# Fitting a helical minibinder to a Bacillus DUF2958 protein

The site on this DUF2958 domain-containing protein from Bacillus poses a mixed chemical problem. Greasy side chains lie among charged residues and exposed backbone, much of it in loops, so a binder must cover the nonpolar patches while leaving polar groups with partners. Our binder is an 89-residue, three-helix miniprotein. All structures and effects described here are a model's predictions, unverified by experiment.

Target sequence: MELITKSIIENTPGLYETEETPIGEKVVTAKYFAGAFTWYMTEYDPKTKIAYGYVDNLSDPMLSEWGTFSIQEFEDYNKTNSFPMIERDLYFDPVKFKELKIPGMW

Starting binder: QYDEFVERFVENAARFLEKLRANGGYTAELAEEVARLRQEFLSAFERFRRGGDTDEAEEALEELEEAYEELDEALDDLERDYEERLRRQ

The predicted pose of the binder on its target:
């Protein structure tokens, strides 16, 4: 599974570029999942492969939080594991974070 | 847990096919291959789930991993085909 596409690079602001944007107005340009985890990307630096966004932990919602995550670490994980992998949501189209209607946030 | 991941993965594949059908931007042969591989993956998962802690379960896991890799690769191929079509427009 290709975790970063040319379209994601072109459409995703760099790190800290949405700092002044209210959380609900931030555009989520990519969504990833593994088991009960979901990562919603709002910022990405292609040089470092560090992303920023919302990490949703369905197994323990108290651990759900905004923060950085490494696309390089996802790729390294997928190279050493054959099932399950970290997958990018292929159905997902970019949308404002408030439109995701994540339970307990709105 | 495997059940939640499998459910999310196969649902995502099905919705991706719906999206491509609605937008008219798919290669029919690739989409049919994805649909077939999705059914094969689900069948392999059911065999793995039933196997318990036996040698049959280990063989079922190997089959499941192979079916997963085939489906995941076919999804990549389908997405690349779709994105190439969008770029030519």
């Amino acid at each position: 599974m290709e975790l970063i596409t040319k379209s994601i690079i072109e459409n995703t602001p760099g790190l800290y570029e949405t700092e002044e944007t209210p959380i609900g107005e931030k555009v989520v340009t990519a969504k990833y999942f593994a088991g009960a985890f979901t990562w919603y990307m709002t910022e990405y630096d292609p040089k470092t492969k560090i992303a920023y966004g919302y990490v949703d932990n369905l197994s323990d919602p108290m651990l759900s939080e905004w923060g950085t995550f490494s696309i390089q670490e996802f790729e390294d994980y997928n190279k050493t594991n054959s099932f399950p992998m970290i997958e990018r949501d292929l159905y997902f189209d970019p949308v404002k974070f408030k439109e995701l209607k994540i339970p307990g946030m709105w | 847990q495997y059940d939640e991941f499998v459910e999310r993965f196969v649902e995502n594949a099905a919705r991706f096919l719906e999206k491509l059908r609605a937008n008219g931007g798919y290669t029919a042969e690739l989409a049919e291959e994805v649909a077939r591989l999705r059914q094969e993956f689900l069948s392999a998962f059911e065999r793995f789930r039933r196997g318990g802690d036996t040698d049959e379960a280990e063989e079922a896991l190997e089959e499941l991993e192979e079916a997963y890799e085939e489906l995941d690769e076919a999804l990549d191929d389908l997405e690349r085909d779709y994105e190439e079509r969008l770029r030519r427009q």

Each round makes replacements in the parent sequence, the best binder so far, and is judged against it.

## Round 1: F9->W

F9, on binder helix 1, lies against target F33 and E87. F9->W is predicted to render the binder much less potent at binding the target. Tryptophan keeps both neighbors and adds a hydrogen bond to target E87, while binder E4 loses touch with target A36. The larger ring may crowd the interface, though the contacts do little to explain so large a loss. F9 stays.

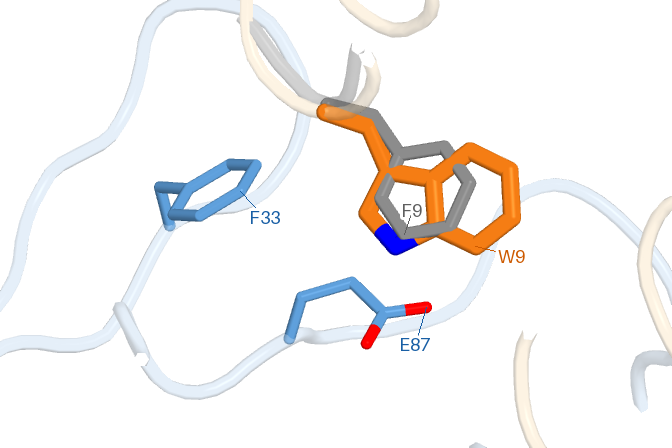
F9->W beside target F33 and E87, with the old side chain gray, the new one orange and target residues blue. Here and below, any dashes link polar atoms that lie close in one sampled model; the text counts only contacts that most of the models share.

## Round 2: Y68->M, L75->W, D76->I

All three sit on helix 3. Y68 contacts target S82 and F83 and hydrogen-bonds to target E87 and the M85 backbone. L75 touches target L90, and D76 bonds to the backbone of target M1 and E2. The computed outcome is strongly negative for binding, and the parent stands. The model finds no reliable placement for this variant. Losing two polar anchors is a plausible cause, but no single replacement can be blamed.

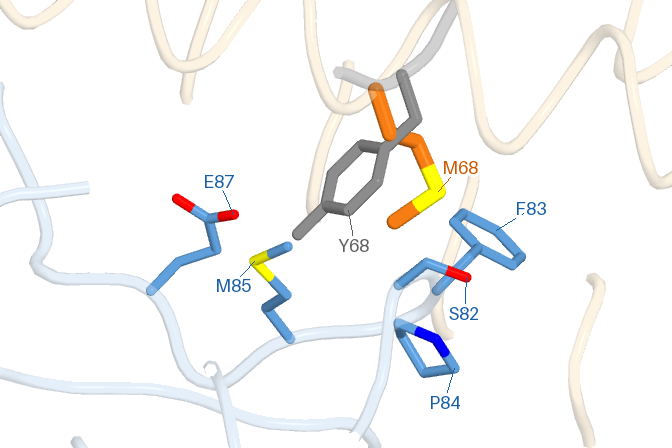
Y68->M, overlaid on the parent's pose, with target S82, F83, P84, M85 and E87.

## Round 3: F16->D

F16, on helix 1, rests on target L90. F16->D may render the binder far less potent than the parent, so it is dropped. No dependable bound structure emerges, probably because a short, charged side chain cannot cover a leucine and is costly to strip of water.

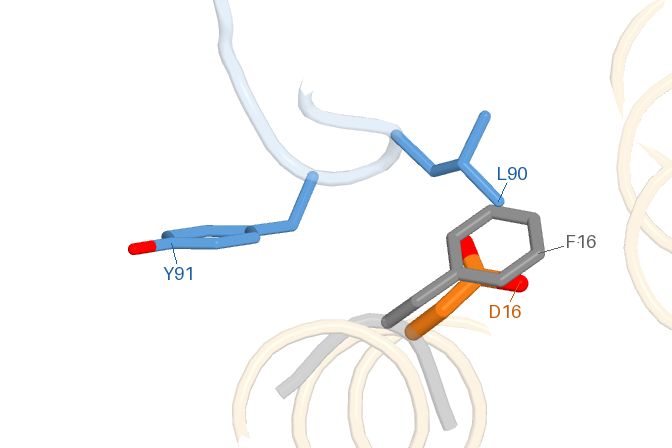
F16->D near target L90 and Y91.

## Round 4: Y68->E

Here Y68 changes alone, giving up the ring that lies along the target's S82–M85 loop and the hydroxyl available to target E87. Y68->E is predicted to reduce affinity sharply and is discarded. The binding geometry becomes uncertain. Glutamate likely fails twice, removing aromatic surface and bringing negative charge toward an acidic target residue.

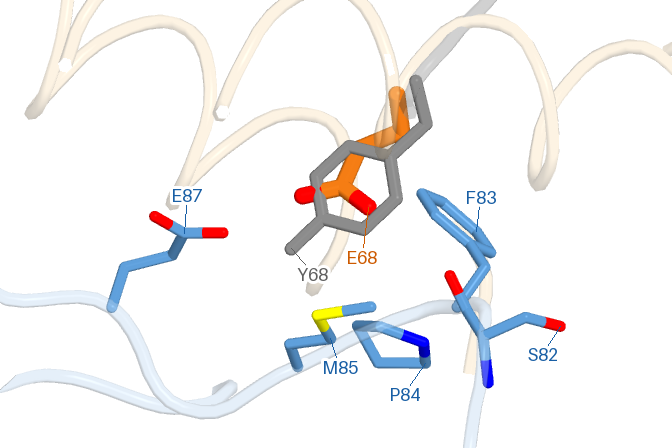
Y68->E, overlaid on the parent's pose, with target S82, F83, P84, M85 and E87.

## Round 5: V6->E

V6, on helix 1, only grazes target F83. For V6->E, the modelled result is a large loss in binding, and valine stays. The model cannot settle on a complex. Even a marginal contact position may be too enclosed to accept a charge beside the target's phenyl ring.

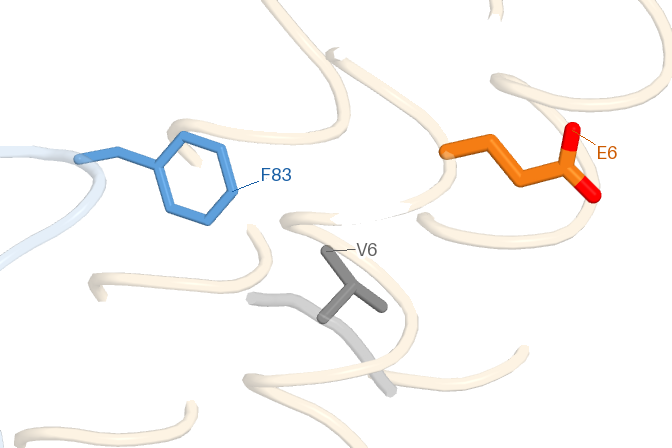
V6->E, overlaid on the parent's pose, near target F83.

## Round 6: L61->F

L61, on helix 3, makes no consistent contact with the target. L61->F renders the binder more potent in the prediction and enters the parent sequence. The longer, aromatic side chain reaches target F83, joining binder Y2, F41, L64 and Y68 around it. It probably completes a hydrophobic pocket for that ring.

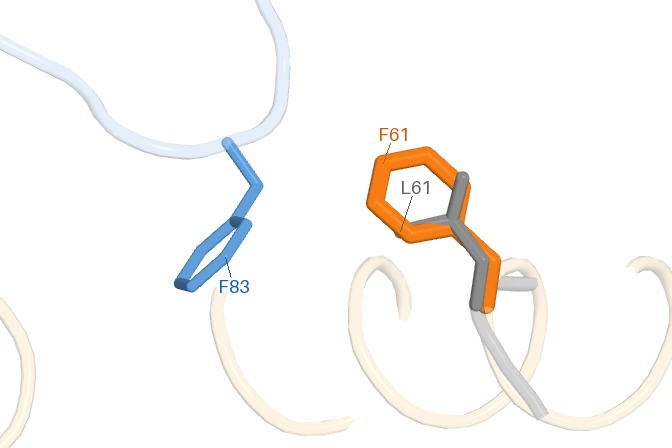
L61->F near target F83.

## Round 7: F5->W, R15->Y, F61->I

On helix 1, F5 touches target F33, F83, P84 and E87, and R15 lies on target Y91. F61 meets target F83. The computed effect on binding is strongly negative, so the parent is kept. W5 leaves target F33 and bonds to the target's M85 backbone, Y15 stays on Y91, and I61 falls short of F83. Binder F9 also loses F33. Uncovering both target phenylalanines may be the cost, but the replacements cannot be separated.

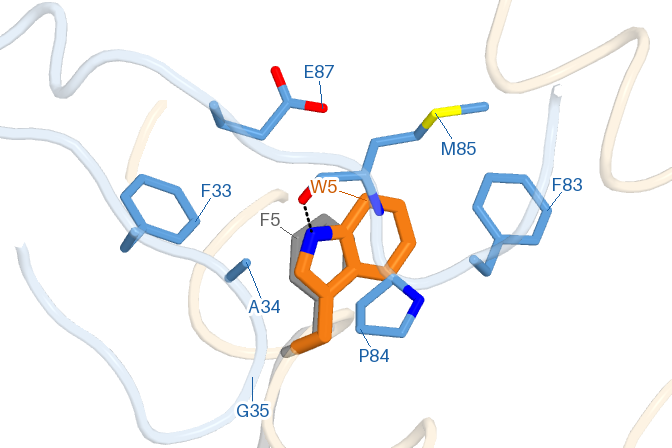
F5->W among target F33, A34, G35, F83, P84, M85 and E87.

## Round 8: F5->H

F5 again changes, this time alone, from its place between target F33 and the F83–P84 loop. F5->H may render the binder more potent than the parent, and it is carried forward. Histidine keeps target F33 and P84, gives up F83 and E87, and hydrogen-bonds to the target's G35 backbone. A compact polar ring seems to suit this spot by satisfying backbone that phenylalanine cannot.

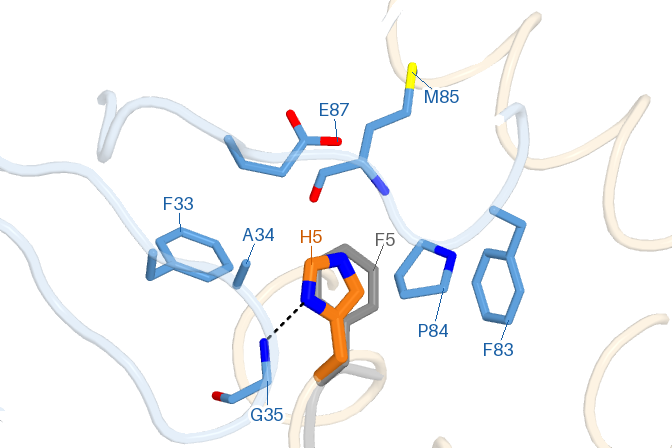
F5->H among target F33, A34, G35, F83, P84, M85 and E87.

## Round 9: H5->Y, F16->Q, E79->P

H5 bonds to target G35, F16 covers target L90, and E79, on helix 3, forms a salt bridge with target R88. Together the replacements are predicted to reduce affinity greatly, and none is kept. No trustworthy complex is modelled. Each is suspect: tyrosine is bulkier than histidine, glutamine puts a polar group against leucine, and proline both removes the salt bridge and tends to break helices.

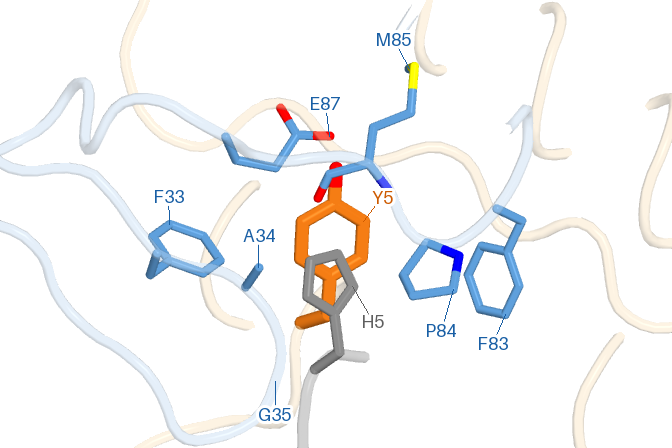
H5->Y, overlaid on the parent's pose, with target F33, A34, G35, F83, P84, M85 and E87.

## Round 10: E69->L

E69, on helix 3, brushes target S82. For E69->L, predicted binding is about level with the parent, which remains in place. Leucine touches target N81, while binder E65 and Y68 lose contacts with target S82 and binder V6 loses F83. These small exchanges may cancel.

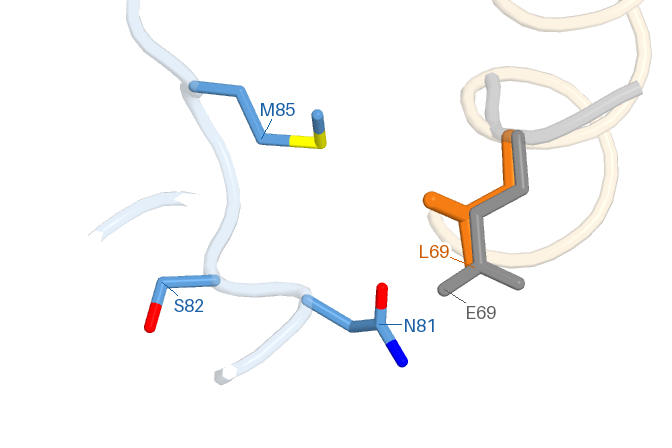
E69->L near target N81, S82 and M85.

## Round 11: T54->S

T54 sits in a binder loop, clear of the target. T54->S is expected to render the binder neither more nor less potent, and is not adopted. Serine also stays out of the interface, which probably explains the indifference. A distant salt bridge between binder R80 and target E2 disappears without evident cost.

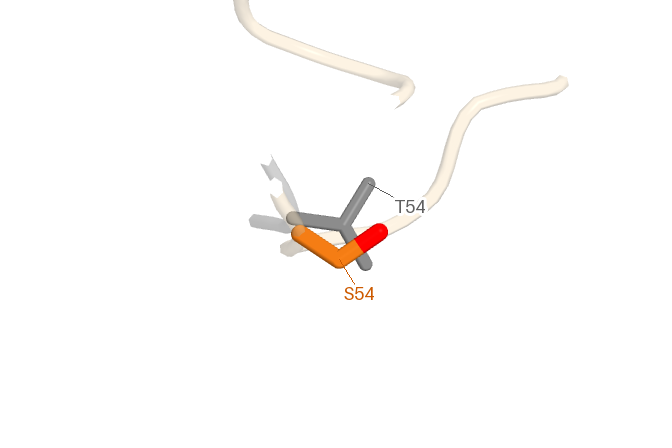
T54->S, with no target residue close enough to draw.

## Round 12: E33->R

Binder E33, on helix 2, has no lasting target contact. The computed outcome of E33->R is flat for binding, so the parent is unchanged. Arginine finds no target partner either, and the bridge from binder R80 to target E2 again lapses. Reversing a charge seems to matter little this far from the site.

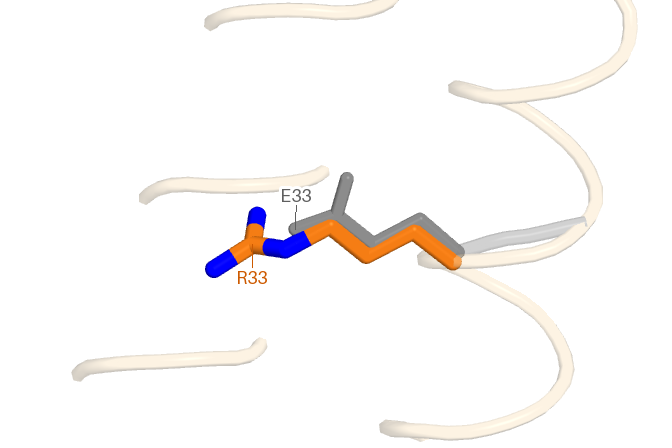
E33->R, with no target residue close enough to draw.

## Round 13: E4->L, E69->L, E79->D

E4, on helix 1, lies over target G35 and A36. E69 skims target S82, and E79 pairs with target R88. This combination may render the binder more potent, and all three replacements join the parent sequence. L4 covers the same small target residues with a nonpolar side chain, L69 rests on S82, and D79 keeps the salt bridge while touching target L90. Binder K19 and E83 gain hydrogen bonds to the target's L90 backbone and S7, respectively. Since E69->L alone was neutral, the gain likely involves one or both of the others.

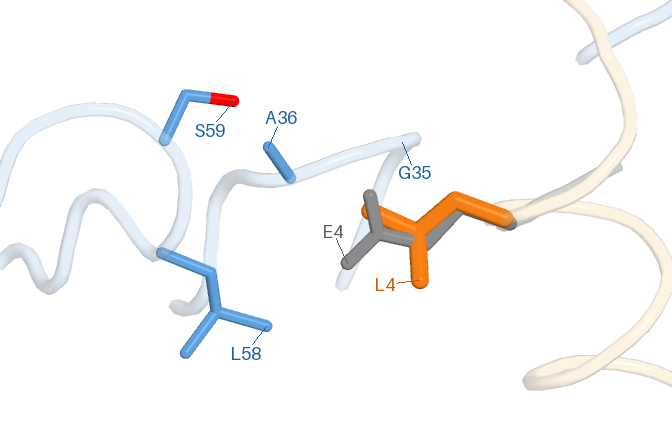
E4->L near target G35, A36, L58 and S59.

## Round 14: R80->Y

R80, on helix 3, makes only slight contact with target E2. R80->Y is predicted to preserve affinity and is not taken up. Tyrosine forms no persistent contact, supporting the idea that this peripheral charge pair contributes little.

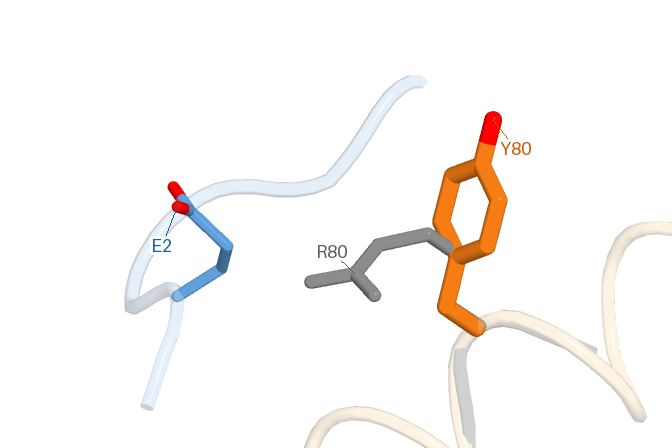
R80->Y near target E2.

## Round 15: F9->H, K19->S, L64->I

F9 meets target F33 and E87. K19, also on helix 1, bonds to the backbone of target L90 and Y91 and pairs with target D93. L64, on helix 3, touches target F83. The modelled result is a large loss in binding, and the parent stands. H9 bonds to target E87 but leaves F33, S19 retains only contact with Y91, and I64 still reaches F83. Binder N12 loses its bond to target D89. Lost aromatic contact and lost lysine bonds are both plausible causes.

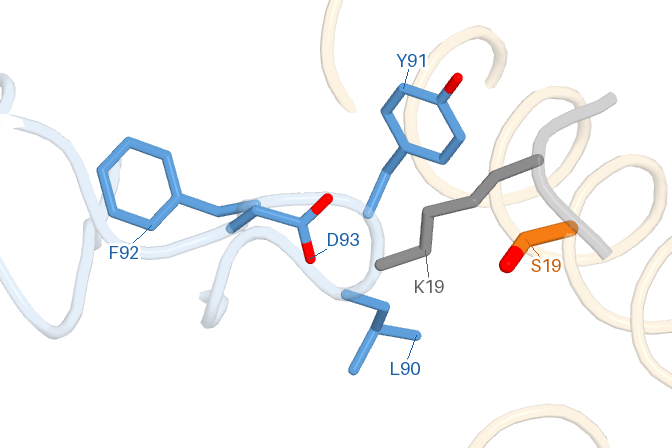
K19->S near target L90, Y91, F92 and D93.

## Round 16: D72->Y

D72, on helix 3, bonds to the target's M1 backbone but sits near the like charge of target E87. D72->Y is predicted to render the binder less potent, so aspartate stays. Tyrosine removes the repulsion, keeps the M1 bond and adds bonds to target N78 and the I86 backbone. However, binder F41 and L64 lose target F83, and N12 loses its bond to target D89. The bulky ring may shift the binder, trading central contacts for less useful ones.

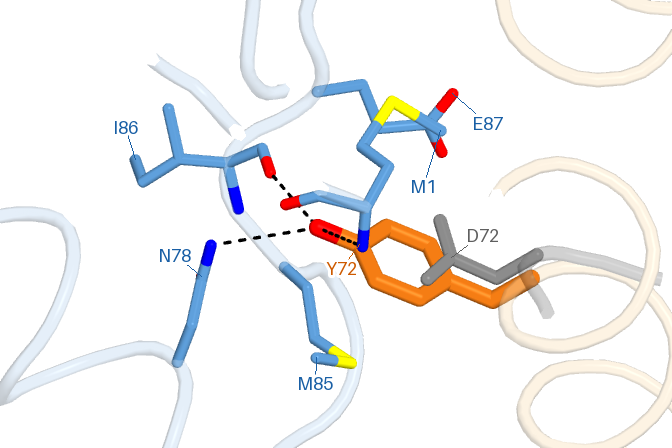
D72->Y among target M1, N78, M85, I86 and E87.

## Round 17: R15->S

R15 lies against target Y91. The computed outcome of R15->S is flat for binding, and the parent is retained. Serine still touches Y91, suggesting that neither arginine's length nor its charge is needed here.

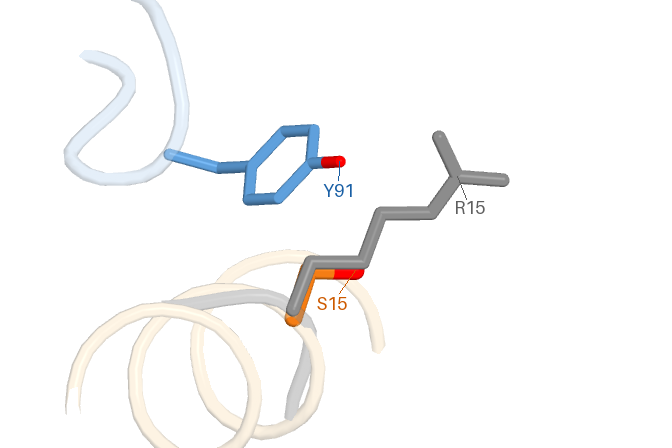
R15->S near target Y91.

## What this target wants from a binder

The best design is the round 13 sequence, carrying E4->L, F5->H, L61->F, E69->L and E79->D. It is predicted to bind far better than the start, with a confidently modelled interface.

Final binder: QYDLHVERFVENAARFLEKLRANGGYTAELAEEVARLRQEFLSAFERFRRGGDTDEAEEAFEELEEAYLELDEALDDLDRDYEERLRRQ

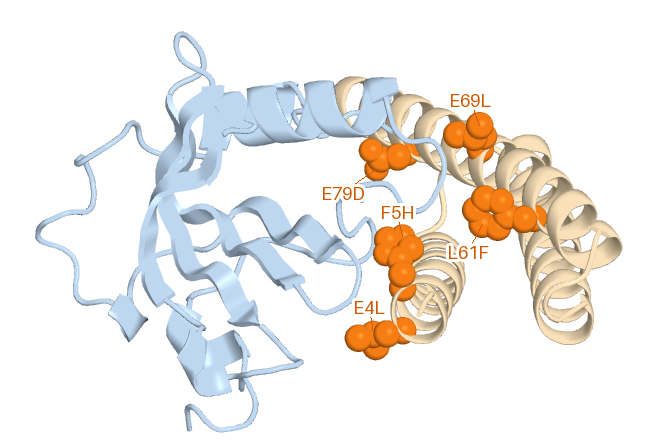
The final complex, with the target pale blue, the binder pale orange and side chains that differ from the start as orange spheres.

The predictions favor a nonpolar enclosure for target F83, built from binder Y2, V6, F41, L64 and Y68, with phenylalanine at 61 for reach. They favor phenylalanine at 9 against target F33 and at 16 against target L90, histidine at 5 for the target's G35 backbone, and tyrosine at 68 to combine ring contact with hydrogen bonding.

Around this core, the modelled interface uses binder R8 to bond with target T38 and nearby backbone, N12 with target D89, K19 with target D93, and an acid at 79 with target R88, though none is tested alone. Leucine suits position 4 as part of a combination, while binder positions 15, 33, 54, 69 and 80 tolerate the changes tried.

The predictions disfavor acids at binder positions 6, 16 and 68, and larger rings at 9 and 72. An added hydrogen bond appears worthwhile only when the surrounding fit survives.